The target in these notes is a Peptidase S59 domain-containing protein from Cyanophyceae, or possibly one domain of it. The binder is a minibinder of 65 residues folded into two helices. The structures described here were modelled, and every effect on binding was likewise computed as a score for the interface; nothing was tested at the bench.

Target sequence: MATKQYLKQFEKFLEQEAEQDDSSVIDYEQEKKEWLTKIDEFYALIQEFIGDYLKQGKIIQEWKIIQLQEDYFGEYDVKQLMLKIGKKRLIFKPIGRFLIGFNRGRIDLLSDIGTVRFVLLPKDLESPQVTDFNNSNAKWCWKIATSPPKVSYLELTEQSFFESLIEVVNA
Starting binder: NKKEEKIKFYKEVLKSLMKEQIEIMNKALFDINSEEEYKEYKKRSRLLEKMIKILNRKLKKVESQ

Folding the sequences together gives this model.
């Protein structure tokens, strides 16, 4: 096993080599279109999950246009969904697409008590790991990221959604 | 022998880089306090992605020899 000093020297060499590497060409107009489509698909799932409560008047919804700013996309509009459940106010807020890590989009559900984090990830990914997502033809699905200390990625289903919702309404 | 030692060394460095990347990913979801802090971690994360890619390429080359 190499010494700690040798390992650090090699890491520094890798850093220098990596800093000279150029990014590949990406079709940012197509990336933005896909991101906006994924946001719409997310909201369609939420509408399906809460549909009966909307009809019963137990959940009241309100839509608002917000502006995001991201490198490569510039400024752009997205829809924000607010839910009112009793006296509780909850806001679904799209965060962006070009975020730290390997998710291809993030939406947060915010309350005065806490946050549910929805992330777009490969269907089979259940926990944080570094994989080659950029070269994968994996199916990208919305997942819920559970809170530390042990982060895991739950498939977004009606059950996982309401379980997570209860945690940020009733805490 | 030398081949095996180089593979072991590359895998050890790779493990360290991947651990740091996972820590940054989790911090970005749960524990970033400012836009400036986020930008710094984003720079580091992008550099780590490139370093991991380069090291994986070097590892594949040694394993194919």
């Amino acid at each position: 096993m190499a010494t700690k000093q040798y390992l650090k020297q090699f890491e520094k060499f890798l850093e220098q080599e990596a800093e000279q590497d150029d990014s590949s060409v990406i079709d940012y107009e197509q990336e933005k279109k896909e991101w906006l489509t994924k946001i719409d698909e997310f909201y369609a799932l939420i509408q399906e999950f809460i549909g009966d409560y909307l009809k019963q008047g137990k959940i009241i919804q309100e839509w608002k246009i917000i502006q995001l700013q991201e490198d490569y996309f510039g400024e752009y509009d997205v829809k924000q969904l607010m839910l009112k459940i009793g006296k509780k106010r909850l806001i679904f807020k799209p965060i962006g697409r070009f975020l730290i890590g390997f998710n291809r989009g993030r939406i947060d559900l915010l309350s005065d008590i806490g946050t549910v984090r929805f992330v777009l990830l490969p269907k089979d990914l259940e926990s944080p790991q570094v994989t080659d997502f950029n070269n994968s033809n994996a199916k990208w699905c919305w997942k819920i990221a559970t809170s530390p200390p042990k982060v895991s990625y739950l498939e977004l289903t009606e059950q996982s959604f309401f379980e997570s919702l209860i945690e940020v309404v009733n805490a | 022998n030398k081949k095996e030692e180089k593979i072991k060394f590359y895998k050890e460095v790779l493990k360290s880089l991947m651990k740091e990347q996972i820590e940054i990913m989790n911090k970005a979801l749960f524990d970033i306090n400012s836009e400036e802090e986020y930008k710094e971690y984003k720079k580091r994360s992008r550099l780590l992605e490139k370093m991991i890619k380069i090291l994986n390429r070097k590892l594949k080359k040694v394993e194919s020899q």

In the starting model, helix 1 of the binder ran across several parts of the target. Its Phe9, Tyr10 and Val13 met the target's N-terminal helix around Phe10, Met18 and Gln21 touched the loop residue Val130, and Phe30 sat among Arg117, Ala145, Thr146, Ser147, Pro148 and Val151. Helix 2 supplied Tyr38 and Lys42 near the target loop at Phe98 and Ile100. Further along, Arg44 and Lys58 formed salt bridges with the target's Glu15 and Glu17, and Leu47, Met51, Ile54 and Leu55 packed on the same target helix. This was the first current lead. Each mutant below was built on the current lead of its moment.

Introduce M18R/K42T/I54F and what you get is a large predicted decline in binding. Arg18 still touched the target's Val130, as Met18 had. Thr42 lost the side-chain hydrogen bond that Lys42 made to the backbone of Phe98, and hardly met Ile100. On helix 2, Phe54 kept Glu17 but exchanged Ala18 for Leu14. One likely contributor is the short Thr42, which cannot reach as far as lysine. The current lead was unchanged.

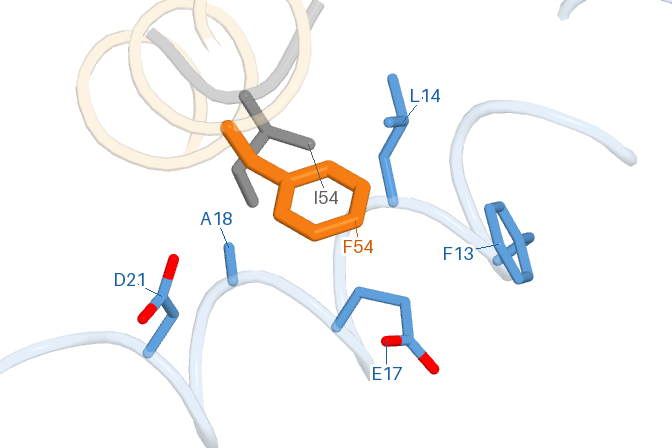
Close-up of I54F, with the old side chain in gray, the new one in orange and target residues Phe13, Leu14, Glu17, Ala18 and Asp21 in blue. Dashes in these pictures mark polar contacts in a single prediction; the text goes by what most predictions agree on, which may be fewer bonds.

With M18E/Q21S/A28V in place, the target was predicted to be engaged worse than by the current lead. Glu18 kept the contact with Val130, but Ser21 only grazed that residue, where Gln21 had packed. Val28 still met Ile100, yet the backbone hydrogen bond from position 28 to Arg106 was gone. Serine's shorter side chain may explain part of the loss. None of the three mutations was kept.

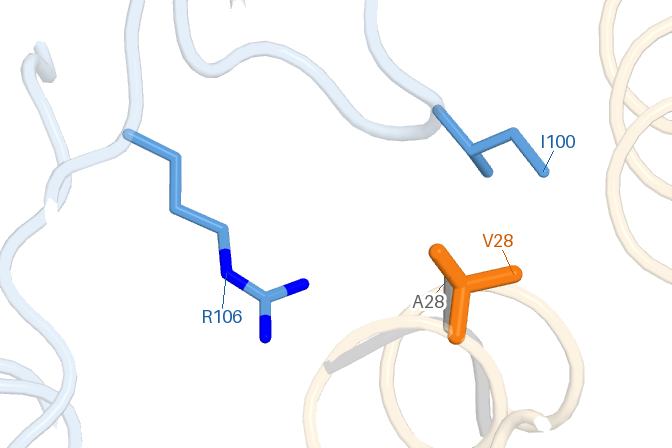
Close-up of A28V, with target residues Ile100 and Arg106.

With F30S/L55W, the binder held the target much less firmly, according to the prediction. In the current lead, Phe30 filled a site between strand and loop residues of the target, from Arg117 to Val151, while Leu55 on helix 2 packed on Phe10 and Leu14. The mutant's complex could not be modelled with confidence, so its new contacts cannot be read. Serine is small and polar, and probably could not replace phenylalanine's bulk. The two mutations were not separated, and the lead stayed put.

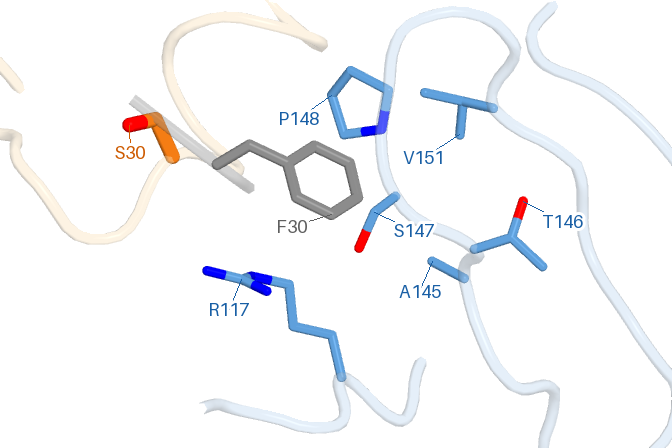
Close-up of F30S, laid onto the earlier design's pose, with target residues Arg117, Ala145, Thr146, Ser147, Pro148 and Val151.

When you put F30H/M51R/K58A into the binder, predicted affinity for the target holds at about the same level. His30 kept Arg117 and Pro148, and its side chain hydrogen-bonded to the backbone of Thr146. Arg51 lost Met51's packing on Leu14 and Glu15, and Ala58 gave up the salt bridge with Glu17. The binder also shifted, bringing Met18 and Ile22 onto Phe102. Those new contacts may have offset the losses. With no gain, the mutant was not carried forward.

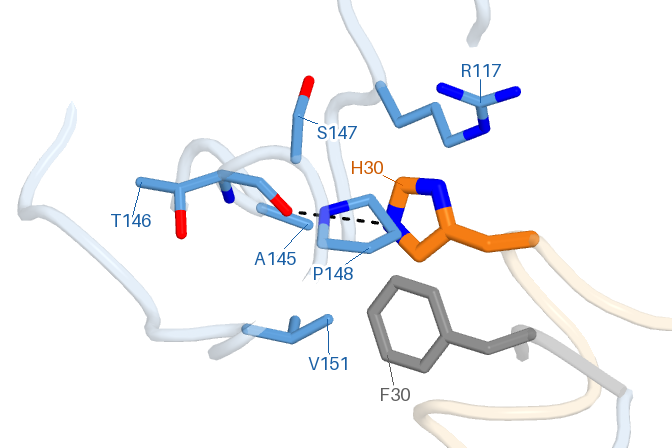
Close-up of F30H, with target residues Arg117, Ala145, Thr146, Ser147, Pro148 and Val151.

Binding to the target is what was examined for the Y41L/K42F variant, and the predicted result was a loss relative to the current lead. Both positions lie on helix 2, facing the loop at Ile100. Leu41 brushed Ile100 only lightly, just as Tyr41 had. Phe42 lost lysine's hydrogen bond to the Phe98 backbone but packed on both Leu99 and Ile100. These contacts do not settle why the mutant fell behind. The lead kept Tyr41 and Lys42.

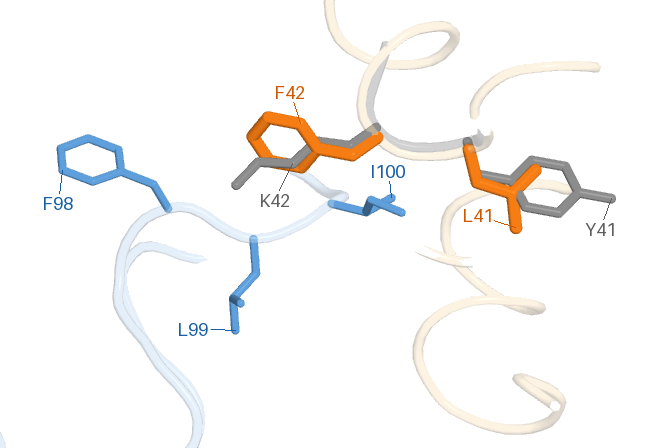
Close-up of K42F and Y41L, with target residues Phe98, Leu99 and Ile100.

Introduce L29D/M51Y and what you get is a predicted decline in binding. Leu29, on helix 1, had packed on the target's strand residue Arg106 and made a backbone hydrogen bond to Arg117. Asp29 barely met Arg106 and lost that bond. Tyr51 still packed on Leu14 and Glu15, as Met51 had. The binder shifted too, and Phe9 lost Ala2 and Leu7. Aspartate is shorter than leucine and charged, so it probably packs poorly here. The lead did not change.

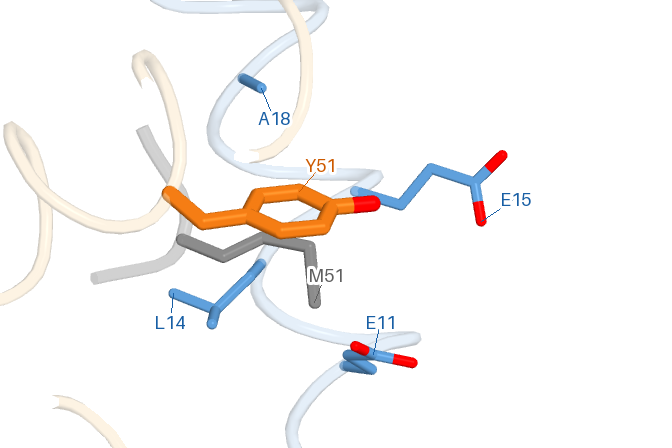
Close-up of M51Y, with target residues Glu11, Leu14, Glu15 and Ala18.

With N26W/F30T/K58H in place, the target was predicted to be engaged far worse than by the current lead. Before the change, Asn26 packed on Val151, Phe30 occupied its site nearby, and Lys58 bridged to Glu17 at the other end of the interface. The model gave no trustworthy placement for the mutant, so the new side chains' contacts remain unknown. Threonine, like serine, lacks the bulk and aromatic ring of phenylalanine, which may have mattered. All three mutations were dropped.

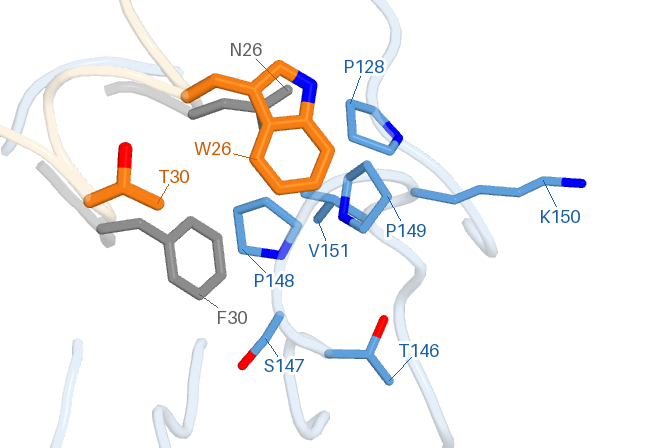
Close-up of F30T and N26W, laid onto the earlier design's pose, with target residues Pro128, Thr146, Ser147, Pro148, Pro149, Lys150 and Val151.

With I22N/L29G/K58D, the binder held the target less firmly in the prediction. Asn22 only grazed Phe102 and Pro128, where Ile22 had packed on Pro128 and Gln129. Gly29 made a backbone hydrogen bond to Arg106, but the leucine side chain's packing was gone. Asp58 no longer touched the target, ending the salt bridge with Glu17. Glycine has no side chain to pack, a plausible part of the loss. The lead stood.

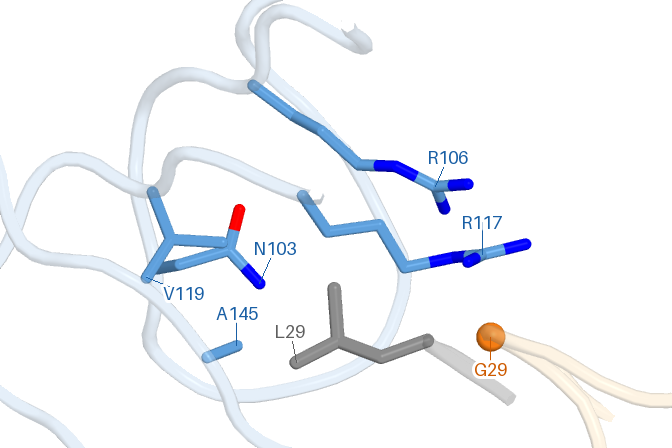
Close-up of L29G, with target residues Asn103, Arg106, Arg117, Val119 and Ala145.

When you put Q21N/N26I/I52Y into the binder, predicted affinity for the target falls. Asn21 met Val130 more weakly than Gln21 had. By contrast, Ile26 kept Val151 and added Pro128, and Tyr52 on helix 2 packed on Val130, which Ile52 had scarcely reached. Elsewhere, Phe30 lost Ala145. With gains and losses so mixed, the contacts do not explain the result. The mutations were not retained.

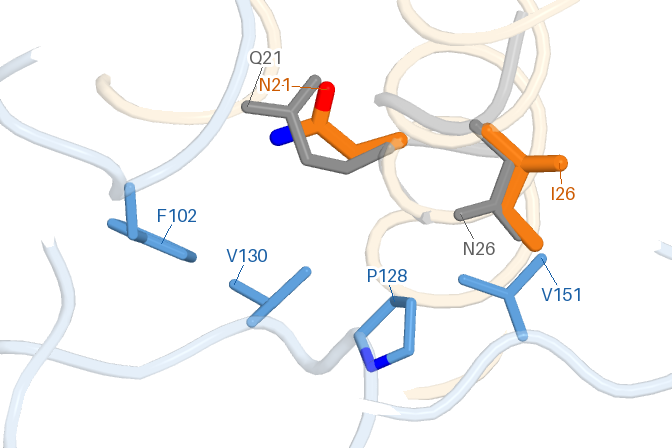
Close-up of N26I and Q21N, with target residues Phe102, Pro128, Val130 and Val151.

Binding to the target is what was examined for the M25S/A28L/L29R variant, and the predicted result was a large loss relative to the current lead. In that lead, Met25 packed on the loop at Gly101 and Phe102, Ala28 on Ile100, and Leu29 on Arg106. No reliable arrangement emerged for the mutant, so its contacts are unknown. Arg29 would put positive charge near the target's Arg106, a possible source of repulsion. The lead remained as before.

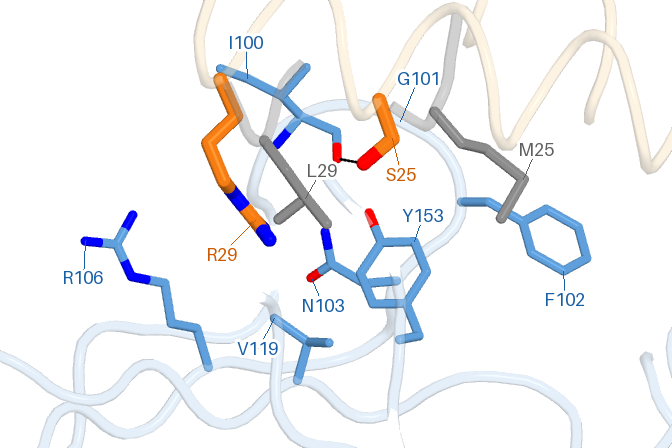
Close-up of L29R and M25S, with target residues Ile100, Gly101, Phe102, Asn103, Arg106, Val119 and Tyr153.

Introduce L17N/L29N and what you get is a large predicted decline in binding. Position 17 touched the target's Leu14 only lightly before and after. Asn29 made backbone hydrogen bonds to Arg106 and Arg117, plus a side-chain bond to Arg106, but leucine's packing disappeared. Asn26 also lost Val151. The added hydrogen bonding evidently did not make up for the rest, perhaps because asparagine is polar where leucine had been greasy. Neither mutation went forward.

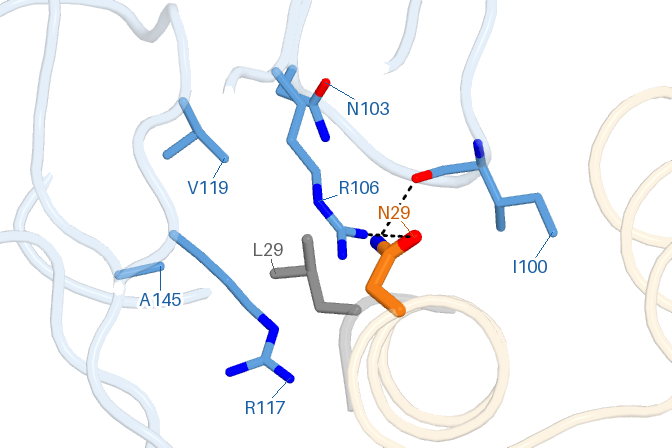
Close-up of L29N, with target residues Ile100, Asn103, Arg106, Arg117, Val119 and Ala145.

With M18F/Q21N in place, the target was predicted to be engaged better than by the current lead. Met18 and Gln21 had both packed on Val130. Phe18 instead met Phe102 and Phe133, and Asn21 packed on Gly101 and Phe102. Nearby, Ile22 moved onto Phe102, and Met25 gained Asn103 and Leu121. Phe18's aromatic surface probably suits its two phenylalanine neighbors, though the pair was not tested apart. Both mutations were carried forward in the new current lead.

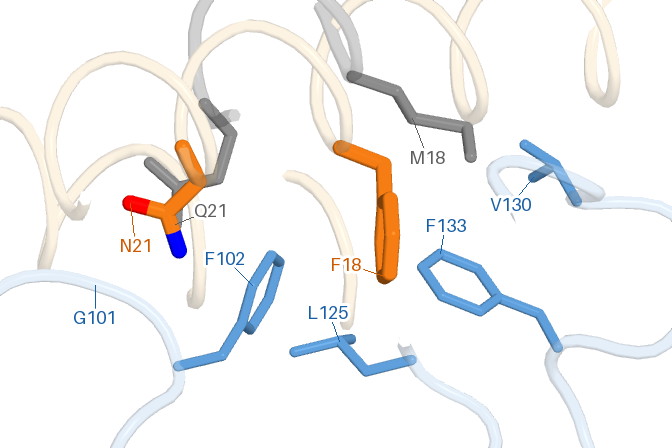
Close-up of M18F and Q21N, with target residues Gly101, Phe102, Leu125, Val130 and Phe133.

With F9Y/R44F/E49Q, the binder held the target less firmly, by prediction. Tyr9 lost Phe9's packing on Tyr6, Leu7 and Phe10. Phe44 packed on Leu7 and Phe10 but gave up Arg44's salt bridge with Glu15. Gln49 hydrogen-bonded to the Gly101 backbone, replacing a salt bridge between Glu49 and Arg104. The binder shifted as well. Neutral side chains cannot form those two salt bridges, which may account for some of the loss. The lead was kept.

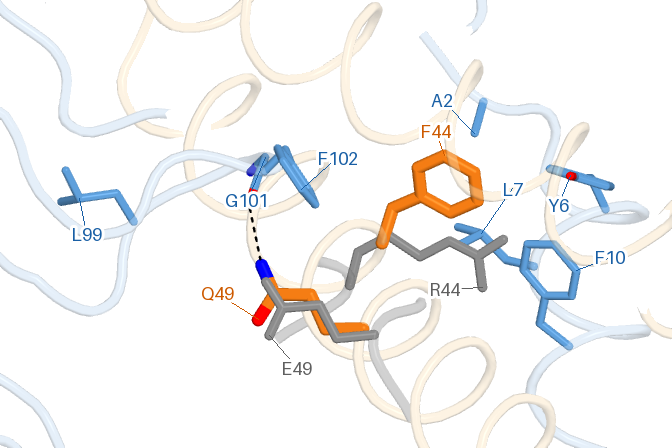
Close-up of E49Q and R44F, with target residues Ala2, Tyr6, Leu7, Phe10, Leu99, Gly101 and Phe102.

When you put F30L/I52M into the binder, predicted affinity for the target falls. Leu30 kept Pro148 and Val151 but lost Arg117, Ala145 and Ser147. On helix 2, Met52 held on to Phe102 and added Thr131. Leu29 also lost its packing on Arg117 and Val119. Leucine is smaller than phenylalanine and has no ring, so it probably fills the site around position 30 less fully. Phe30 and Ile52 stayed in the lead.

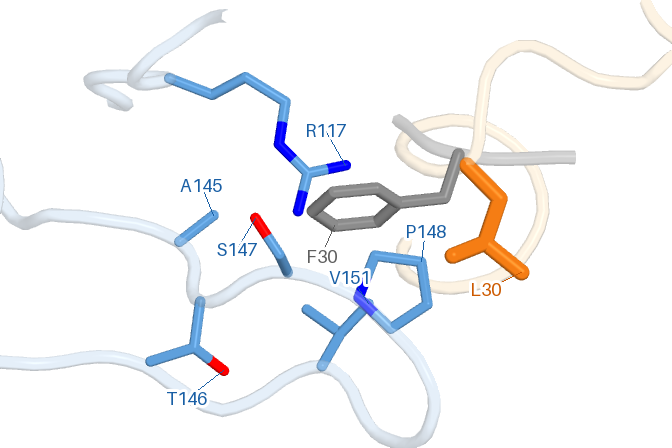
Close-up of F30L, with target residues Arg117, Ala145, Thr146, Ser147, Pro148 and Val151.

Binding to the target is what was examined for the I24L/Y38E/K42F variant, and the predicted result was a gain over the current lead. Leu24 and Glu38 each touched Ile100 less than Ile24 and Tyr38 had. Phe42 gave up lysine's hydrogen bond to the Phe98 backbone, but packed on Phe98, Leu99 and Ile100. Its greasy ring probably suits that loop, although K42F had accompanied a loss when paired with Y41L. The three mutations were not separated, and all were carried forward.

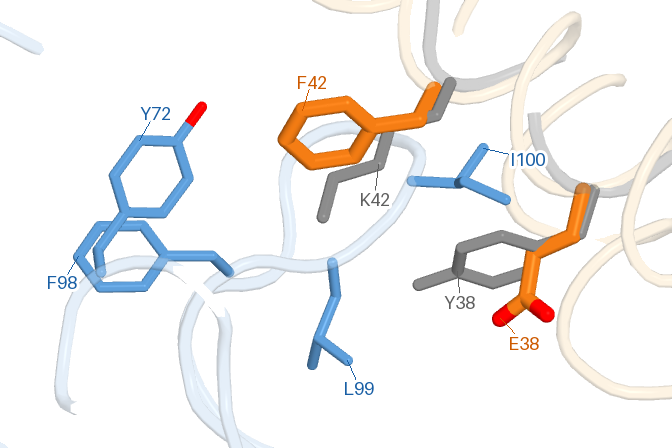
Close-up of K42F and Y38E, with target residues Tyr72, Phe98, Leu99 and Ile100.

Introduce K8A/V13A/I22M and what you get is essentially no predicted shift in binding. Position 8 had no steady contact with the target in either version. Ala13 still packed on Phe10, and Met22 kept Phe102 and Leu125 while adding Tyr153. The largely preserved contacts fit the level result. The current lead kept Lys8, Val13 and Ile22.

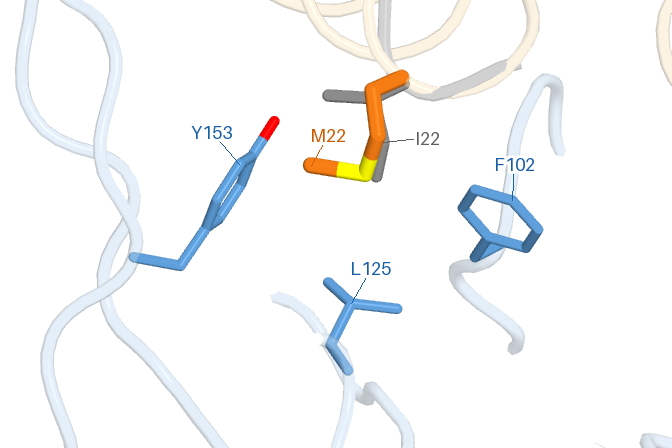
Close-up of I22M, with target residues Phe102, Leu125 and Tyr153.

With L24I/F30W/E38Q in place, the target was predicted to be engaged worse than by the current lead. Ile24 packed on Ile100 again, and Gln38 grazed it much as Glu38 had. Trp30 touched all six target residues that Phe30 had. Farther off, Asn56 lost its hydrogen bond to the Pro128 backbone. The contacts at the mutated positions do not explain the decline. The lead kept Leu24, Phe30 and Glu38.

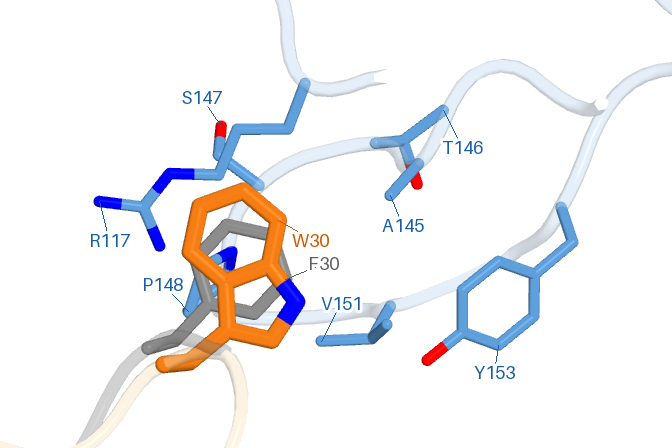
Close-up of F30W, with target residues Arg117, Ala145, Thr146, Ser147, Pro148, Val151 and Tyr153.

The best design overall was therefore the I24L/Y38E/K42F mutant, which also carried M18F/Q21N. It was predicted to bind far better than the starting design.

Final binder: NKKEEKIKFYKEVLKSLFKENIELMNKALFDINSEEEEKEYFKRSRLLEKMIKILNRKLKKVESQ

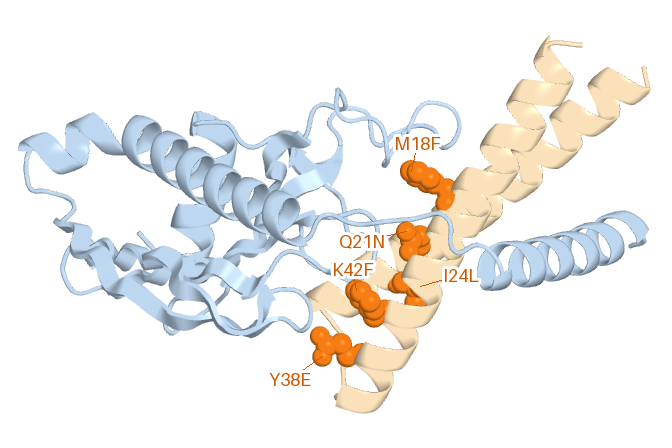
The whole final complex, with the target in pale blue, the binder in pale orange, and the side chains that differ from the start as orange spheres.

What does this target want from a binder? The predictions favor a greasy helix 1. Phe9 and Val13 met the target's Phe10, and Phe18, Ile22 and Met25 gathered around Phe102. At position 18, phenylalanine appeared in a gain, while arginine and glutamate appeared in losses. Asn21 did well beside Phe18 but not in its earlier combination.

Position 29 favors leucine: aspartate, glycine, arginine and asparagine all came with losses. Position 30 favors phenylalanine. Serine and threonine came with large losses, leucine and tryptophan with plain ones, and histidine broke even in a shifted pose. Every one of these mutants carried other mutations, so the preferences are likely rather than proven.

On helix 2, Phe42 offers the loop from Phe98 to Ile100 a greasy partner, but its benefit seems to depend on its company. Leu47, Met51, Ile54 and Leu55 pack along the target's N-terminal helix. Around them, charge has a place: Arg44 and Lys58 pair with Glu15 and Glu17, and Glu49 pairs with Arg104. Lys58 may be less essential, since K58A was part of a mutant that broke even.

The predictions advise against small or polar side chains at positions 29 and 30, and against charge at position 18. They also suggest caution in judging a mutation by its contacts alone, since Trp30 kept every contact of Phe30 in a mutant that still fell behind.